User: The target is a translation elongation factor EFTs/EF1B dimerisation domain-containing protein.

Target sequence: MHKVIHTYTHPGGQVGVMVEASCETDFAGRTDVFGTFVHDVALQVAAMAPESVEKLMAQDYVKDGSRTIAGLLAAVKEELKEDCAITRFVRWYTVEETKV

Starting nanobody, numbered sequentially along the chain: QVQLVESGGGLVQAGGSLRLSCAASGSTSSINNVGWYRQAPGKQRELVAVITIFGGIEYADSVEGRSTISSDNAKNTVYLQLSSLKPEDTAVYYCNAVGFDRYDPDTLDFYWGQGTQVTVSS

This is the structural model for those sequences.
């Protein structure tokens, strides 16, 4: 099993996301198909703030609402001929402290 | 550049209802989704509900069955109907809009309103 961590930080520094994904081989993990998918998941998490991996998988993909995140993953698995997964994620959001 | 203005907050008794409004202005054609978040004192801001331009709707577990999010695209306004309100729903409610950067679709823009206070008395 091969695992990777991908991060996304909004250019203004407001939101940061870290996603852990898995595949069977390090060859699959180095493909553009896998890398693009994990980045798109990070954007999805940043945009939609899912509460869990289960909720994330059921979400409509923000770039193309005809597909779910689970559907994107299924397409990646089919192309790579490997089992792949999103295993966990965190989303940090900065809270501007107003002068009280 | 998108500006969001919330309204509809206030004081309500437990079991009551409120409708929050979020009016958007500016470059609204770039918006992908609009959502409501809330923040209670000492807690992190959490998602309440979100609606996408594709009509997708998500609710946080804490408000599912007690809230309805909807949009009026002609007015560039998103609504959150809260019902069966509980004291633990007391928070500042923030409207959020997320869009893709016009020149780089792998980058997101985030817009926030100023917030509207909802206070639920027991």
């Amino acid at each position: 099993m091969h695992k990777v961590i991908h991060t996304y930080t909004h250019p203004g520094g407001q939101v940061g996301v870290m996603v852990e994904a898995s595949c069977e081989t390090d060859f699959a993990g180095r493909t553009d198909v896998f890398g693009t998918f994990v980045h798109d998941v990070a954007l999805q998490v940043a945009a939609m703030a899912p509460e869990s991996v289960e909720k994330l998988m059921a979400q409509d993909y923000v770039k193309d609402g005809s597909r779910t995140i689970a559907g994107l993953l299924a397409a990646v698995k089919e192309e790579l001929k490997e089992d792949c997964a999103i295993t966990r994620f965190v989303r940090w959001y900065t809270v501007e402290e107003t002068k009280v | 550049q998108v500006q969001l203005v919330e309204s509809g907050g206030g004081l309500v008794q437990a079991g009551g209802s409120l409708r929050l409004s979020c009016a958007a202005s500016g470059s609204t054609s770039s918006i992908n989704n609009v959502g409501w978040y809330r923040q209670a004192p000492g807690k992190q801001r959490e998602l309440v509900a979100v609606i996408t331009i594709f009509g997708g709707i998500e609710y946080a577990d804490s408000v599912e069955g007690r809230s309805t999010i909807s949009s009026d695209n002609a007015k560039n306004t998103v609504y959150l109907q809260l019902s069966s309100l509980k004291p633990e729903d007391t928070a500042v409610y923030y409207c959020n809009a997320v869009g893709f950067d016009r020149y780089d679709p792998d980058t997101l823009d985030f817009y926030w309103g100023q917030g509207t206070q909802v206070t639920v008395s027991s």

All structures and binding effects discussed here are computed, not measured.

What does Phe54Ile+Phe100Trp+Phe110Leu do to the nanobody?

Reply: It is predicted to bind far worse. Originally, CDR2's Phe54 rests against target Asp64 and Gly65, while in CDR3 Phe100 covers target Val62 and Lys63, and Phe110 meets target His10, Val15 and Ala46. Reshaping these rings leaves no reliable bound structure, so the culprit is unclear.

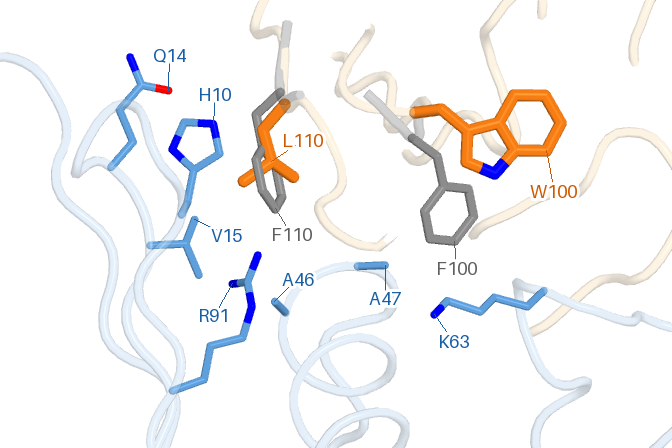
Phe110Leu and Phe100Trp near target His10, Val15, Ala46 and Lys63, with old side chains gray, new ones orange and target residues blue. Only one of the repeated predictions is pictured each time, with dashes for its possible hydrogen bonds; some don't hold up in repeat predictions, and the text doesn't count them.

User: And Phe54Ile+Phe100Leu+Asp106Leu?

Reply: This mutant is inferior by the score. Of the old rings' partners, Ile54 keeps only target Gly65 and Leu100 only target Lys63, suggesting that branched chains cover this loop less fully. CDR3's Leu106 makes a backbone hydrogen bond to target His39 but gives up aspartate's salt bridge with Lys63.

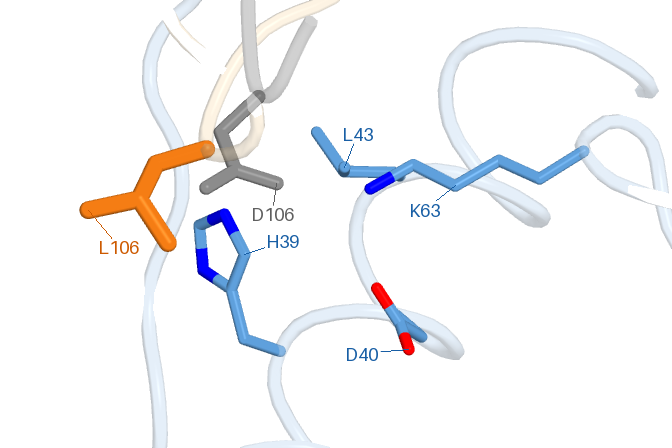
Asp106Leu beside target His39, Asp40 and Lys63.

User: How does Asn33Glu+Pro105Asn+Thr107Ala fare?

Reply: The calculation disfavors it. In CDR1, residue 33 shifts from target Met48 to Ala47, and a charge may be unwelcome on that nonpolar patch. In CDR3, Asn105 preserves the backbone hydrogen bond to target Lys63, but Ala107 only grazes target Pro11, where threonine sat snugly.

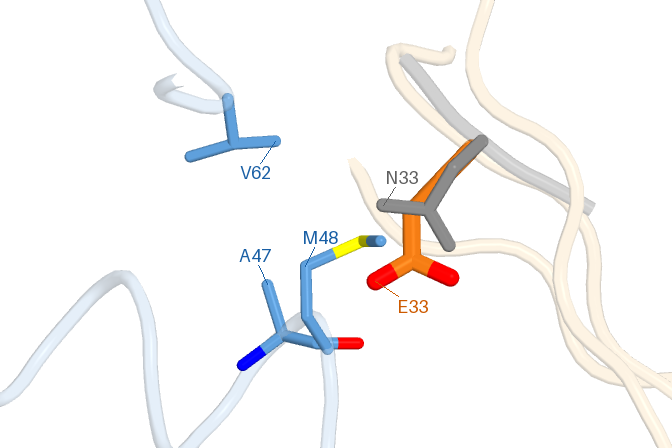
Asn33Glu with target Ala47, Met48 and Val62.

User: What about Asn32Gly+Thr52Phe+Leu108Ser?

Reply: Predicted binding is much worse, with no dependable placement. CDR3's Leu108 normally nestles among target Tyr8, Leu43, Ala46 and Ala47, a hydrophobic surface that serine would cover poorly. The mutant also removes Asn32, which hydrogen-bonds to the target's Val62 backbone, and adds bulk in CDR2 where Thr52 meets target Met48.

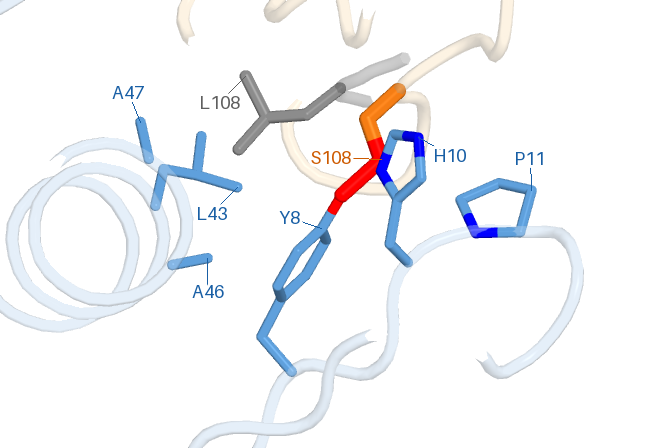
Leu108Ser amid target Tyr8, Leu43, Ala46 and Ala47.

User: Next, Gly56Arg+Thr107Arg+Leu108Gly?

Reply: It is far inferior by the score, and its binding mode is unresolved. Glycine strips away Leu108's hydrophobic side chain. Long, charged arginines may also fit badly at CDR2's position 56, near target Asp60, and at 107, against target Pro11.

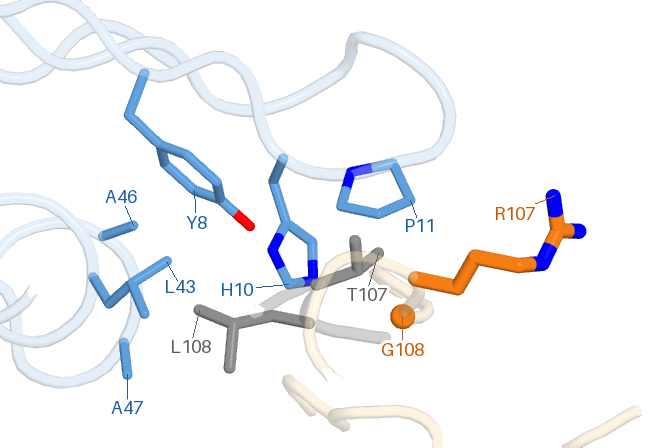
Leu108Gly and Thr107Arg near target Tyr8, Pro11 and Leu43.

User: What happens with Val50Tyr+Phe100Tyr+Leu108Ser?

Reply: The calculation strongly disfavors it and finds no convincing complex. Losing Leu108 is again a suspect, though tyrosine could also crowd target Met48, which CDR2's Val50 touches. The hydroxyl added at 100 cannot be judged separately.

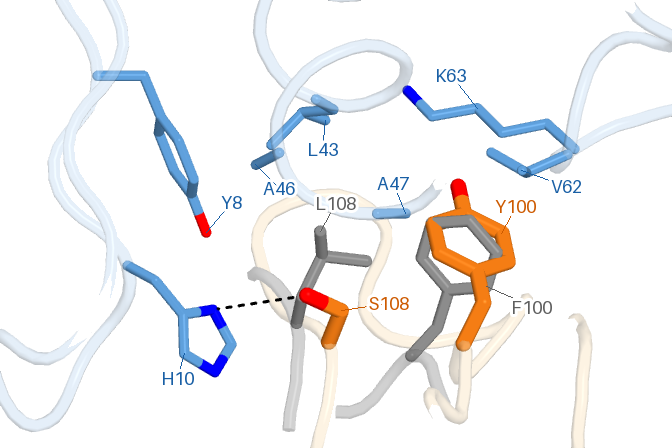
Leu108Ser and Phe100Tyr with target Tyr8, Leu43, Val62 and Lys63.

User: And Asn32Arg+Val50Thr+Thr107Val?

Reply: It is about level by the score, so the starting nanobody remains the working design. Arg32 still hydrogen-bonds to the target's Val62 backbone, and Val107, shaped like threonine, still leans on target Pro11. Thr50 loosens against target Met48, perhaps offset by a new hydrogen bond from binder Asn33 to the target's Ala47 backbone.

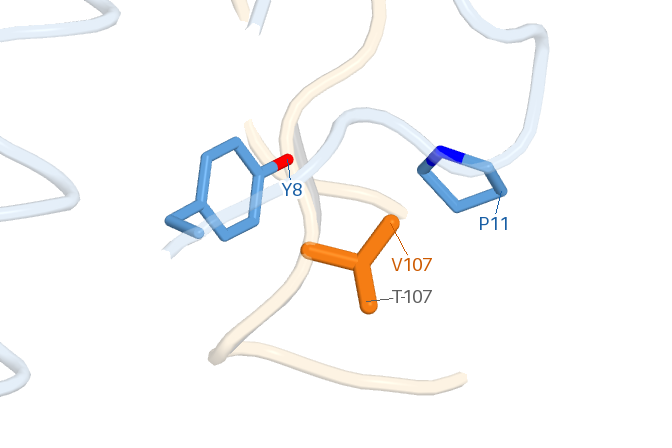
Thr107Val beside target Tyr8 and Pro11.

User: How about Asn33Leu+Phe54Lys+Phe110Ser?

Reply: This one is predicted to bind far worse, and cannot be placed with confidence. Lys54 might seem suited to target Asp64, but it sacrifices a flat ring, as does Ser110 at target Val15 and Ala46. Leu33's effect beside target Met48 is obscured by those losses.

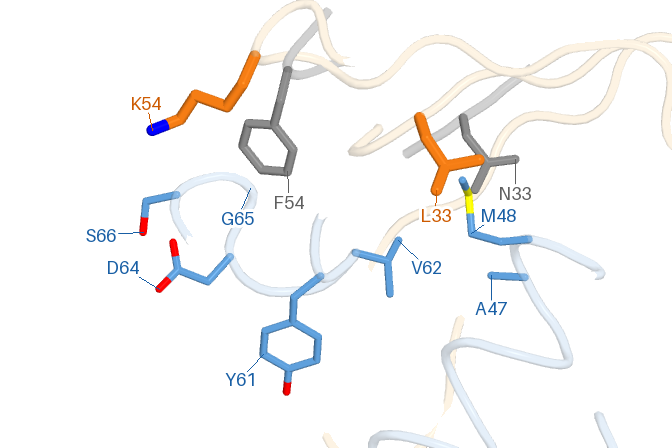
Phe54Lys and Asn33Leu near target Met48, Val62, Asp64 and Gly65.

User: What of Asn33Val+Glu58Asp+Thr107Ser?

Reply: The calculation favors it, and it becomes the working design. Val33 keeps target Met48 and adds Val62, plausibly a good nonpolar match. In CDR2, the shorter Asp58 hydrogen-bonds to target Gln59, which glutamate merely brushed. Ser107 loosens against target Pro11, so the gain more likely comes from the other mutations.

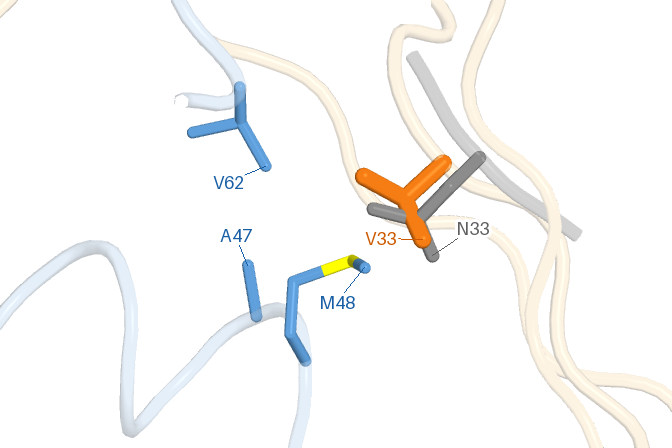
Asn33Val with target Ala47, Met48 and Val62.

User: From there, Ile53Lys+Phe100Tyr+Asp106Asn?

Reply: It is superior by the score and is carried forward. Tyr100 keeps an aromatic ring over target Val62 and Lys63, while CDR2's Lys53 makes no lasting contact. Asn106 stays against target His39, shedding both the salt bridge with Lys63 and a like-charge approach to target Asp40. Relieving that repulsion may help, although Leu106 also did so in a disfavored mutant.

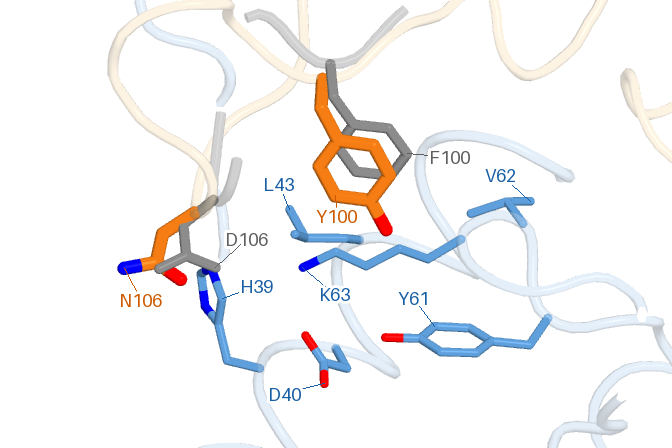
Phe100Tyr and Asp106Asn near target His39, Asp40, Val62 and Lys63.

User: Then Gly56Ala+Tyr100His+Asn106Ser?

Reply: Predicted binding worsens, and the nanobody docks differently. His100 leaves target Val62 and Lys63 for Met48, Ser106 leaves target His39 for Ala58 and Asp60, and Ala56 lands on target Tyr8. The smaller residues at 100 and 106 may hold the original arrangement less well.

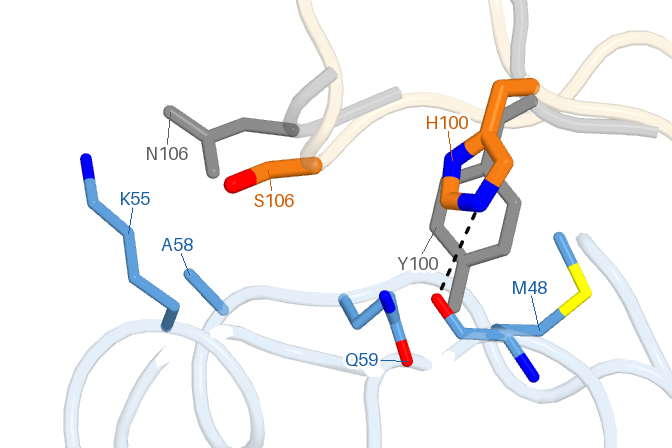
Asn106Ser and Tyr100His near target Met48, Ala58 and Gln59, with the old binder overlaid on the new pose.

User: What does Thr28Val+Gly56Ser+Gly99Met give?

Reply: It is predicted to bind better, making it the new working design. Where glycine hardly reached target Asp60, Ser56 sits against it and forms a hydrogen bond, as suits a hydroxyl beside an acidic residue. Val28 in CDR1 and Met99 in CDR3 make no persistent target contact, so serine is the likeliest contributor, though indirect effects remain possible.

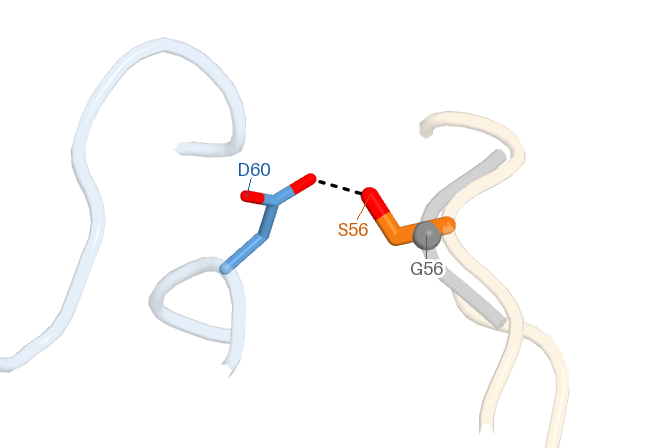
Gly56Ser beside target Asp60.

User: And Ser56Ala+Tyr59Asp+Phe110Trp?

Reply: The mutant is heavily disfavored by the calculation and adopts another orientation. Ala56 cannot keep serine's hydrogen bond, and CDR2's Asp59 loses tyrosine's faint touch on target Glu51 and Lys55. Trp110 ends up on target Tyr61, Val62 and Gly65, perhaps because it is too large for phenylalanine's site.

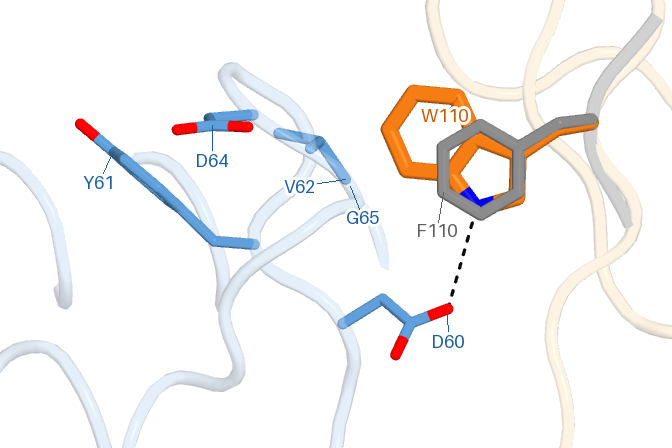
Phe110Trp near target Tyr61, Val62 and Gly65, with the old binder superimposed on the new pose.

User: How does Thr52Ile+Tyr100Gly+Leu108Ile compare?

Reply: By the score it is far inferior, and the binding mode changes. Ile108 moves to target Met48, Gln59 and Asp60, while Ile52 takes over its former partners, Leu43 and Ala47. Gly100 has no ring to cover target Val62 and Lys63, so isoleucine's different branching at 108 cannot be blamed alone.

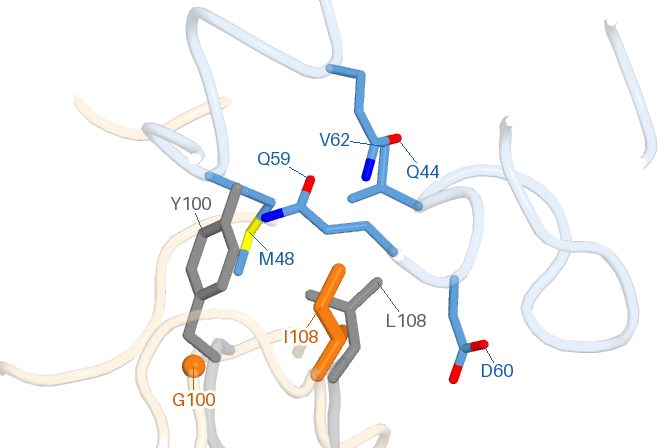
Leu108Ile and Tyr100Gly near target Met48, Gln59 and Asp60, with the old binder laid over the new pose.

User: What about Val33Ile+Asp58Met+Asn106Thr?

Reply: It is predicted to bind much worse. Ile33 adds contact with target Ala47, but Met58 forfeits the hydrogen bond to target Gln59, and Thr106 retains only its backbone bond to target His39. Framework residues Leu47 and Asp61 also lose contacts with target Ala49 and Glu51, respectively, suggesting that this edge of the interface loosens.

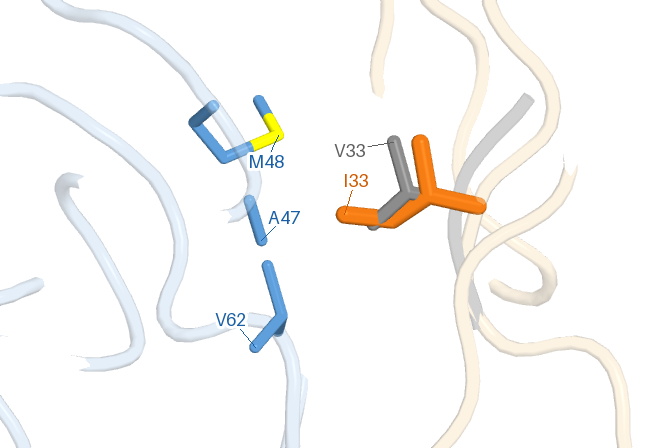
Val33Ile with target Ala47, Met48 and Val62.

User: And Phe54Leu+Val98Pro+Ser107His?

Reply: The calculation disfavors it by a wide margin. Leu54 reaches only target Gly65, whereas phenylalanine spanned Lys63 through Gly65. His107 trades serine's hydrogen bond with target Tyr8 for contact with Pro11. Pro98 still touches target Ala47 but may strain CDR3, and binder Asp58 loses its bond to target Gln59.

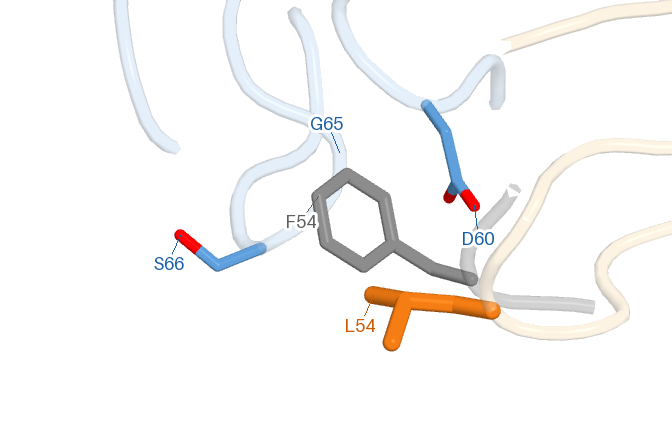
Phe54Leu near target Asp60, Gly65 and Ser66.

User: What comes of Val33Leu+Val98Tyr+Leu108His?

Reply: Predicted binding is far worse, with no trustworthy arrangement. His108 brings a polar ring to target Leu43 and Ala47, and Tyr98 adds bulk where valine met that same Ala47. Leu33 also changes the shape facing target Met48 and Val62. Any of these could disrupt the fit.

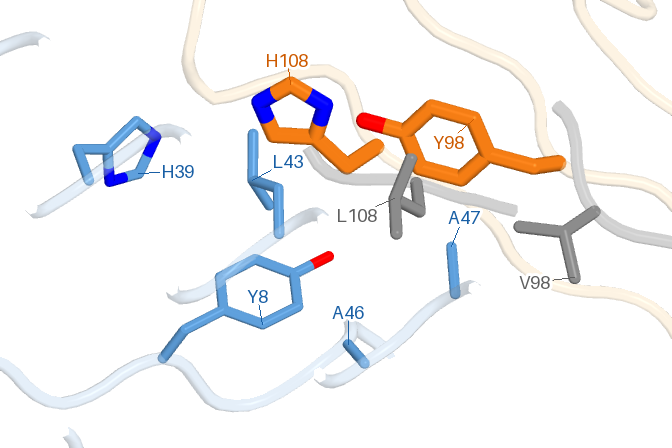
Leu108His and Val98Tyr near target Tyr8, Leu43 and Ala47.

User: Which design is best overall?

Reply: The working design, which carries Thr28Val+Asn33Val+Ile53Lys+Gly56Ser+Glu58Asp+Gly99Met+Phe100Tyr+Asp106Asn+Thr107Ser. It is predicted to bind far better than the start, with a confidently modelled interface.

Its sequence: QVQLVESGGGLVQAGGSLRLSCAASGSVSSINVVGWYRQAPGKQRELVAVITKFGSIDYADSVEGRSTISSDNAKNTVYLQLSSLKPEDTAVYYCNAVMYDRYDPNSLDFYWGQGTQVTVSS

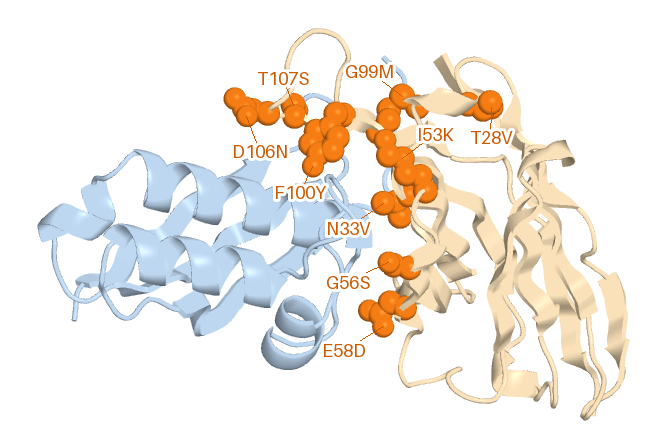
The whole final complex, target pale blue and binder pale orange, with side chains that differ from the start as orange spheres.

User: So what does this target want from a binder?

Reply: The predictions favor hydrophobic side chains of the right size on the target's helix from Leu43 to Met48: Leu108 against Leu43 and Ala47, Phe110 against Ala46 and nearby His10 and Val15, and compact Val33, Val50, Thr52 and Val98 around Ala47 and Met48. The target loop from Val62 to Gly65 suits aromatic rings, supplied by Phe54 and Tyr100.

Around these, the calculation favors short polar residues: binder Ser56 at target Asp60, Asp58 at target Gln59, neutral Asn106 at target His39 and Ser107 at target Tyr8. In the framework, Arg45 and Trp112 rest on target Tyr93, and Asp61 forms a salt bridge with target Lys55.

The predictions argue against replacing Leu108, Phe110 or Phe54, removing the ring at 100, or crowding the helix with bulky or charged groups. Because the mutations always come in combination, each single-position preference remains an inference.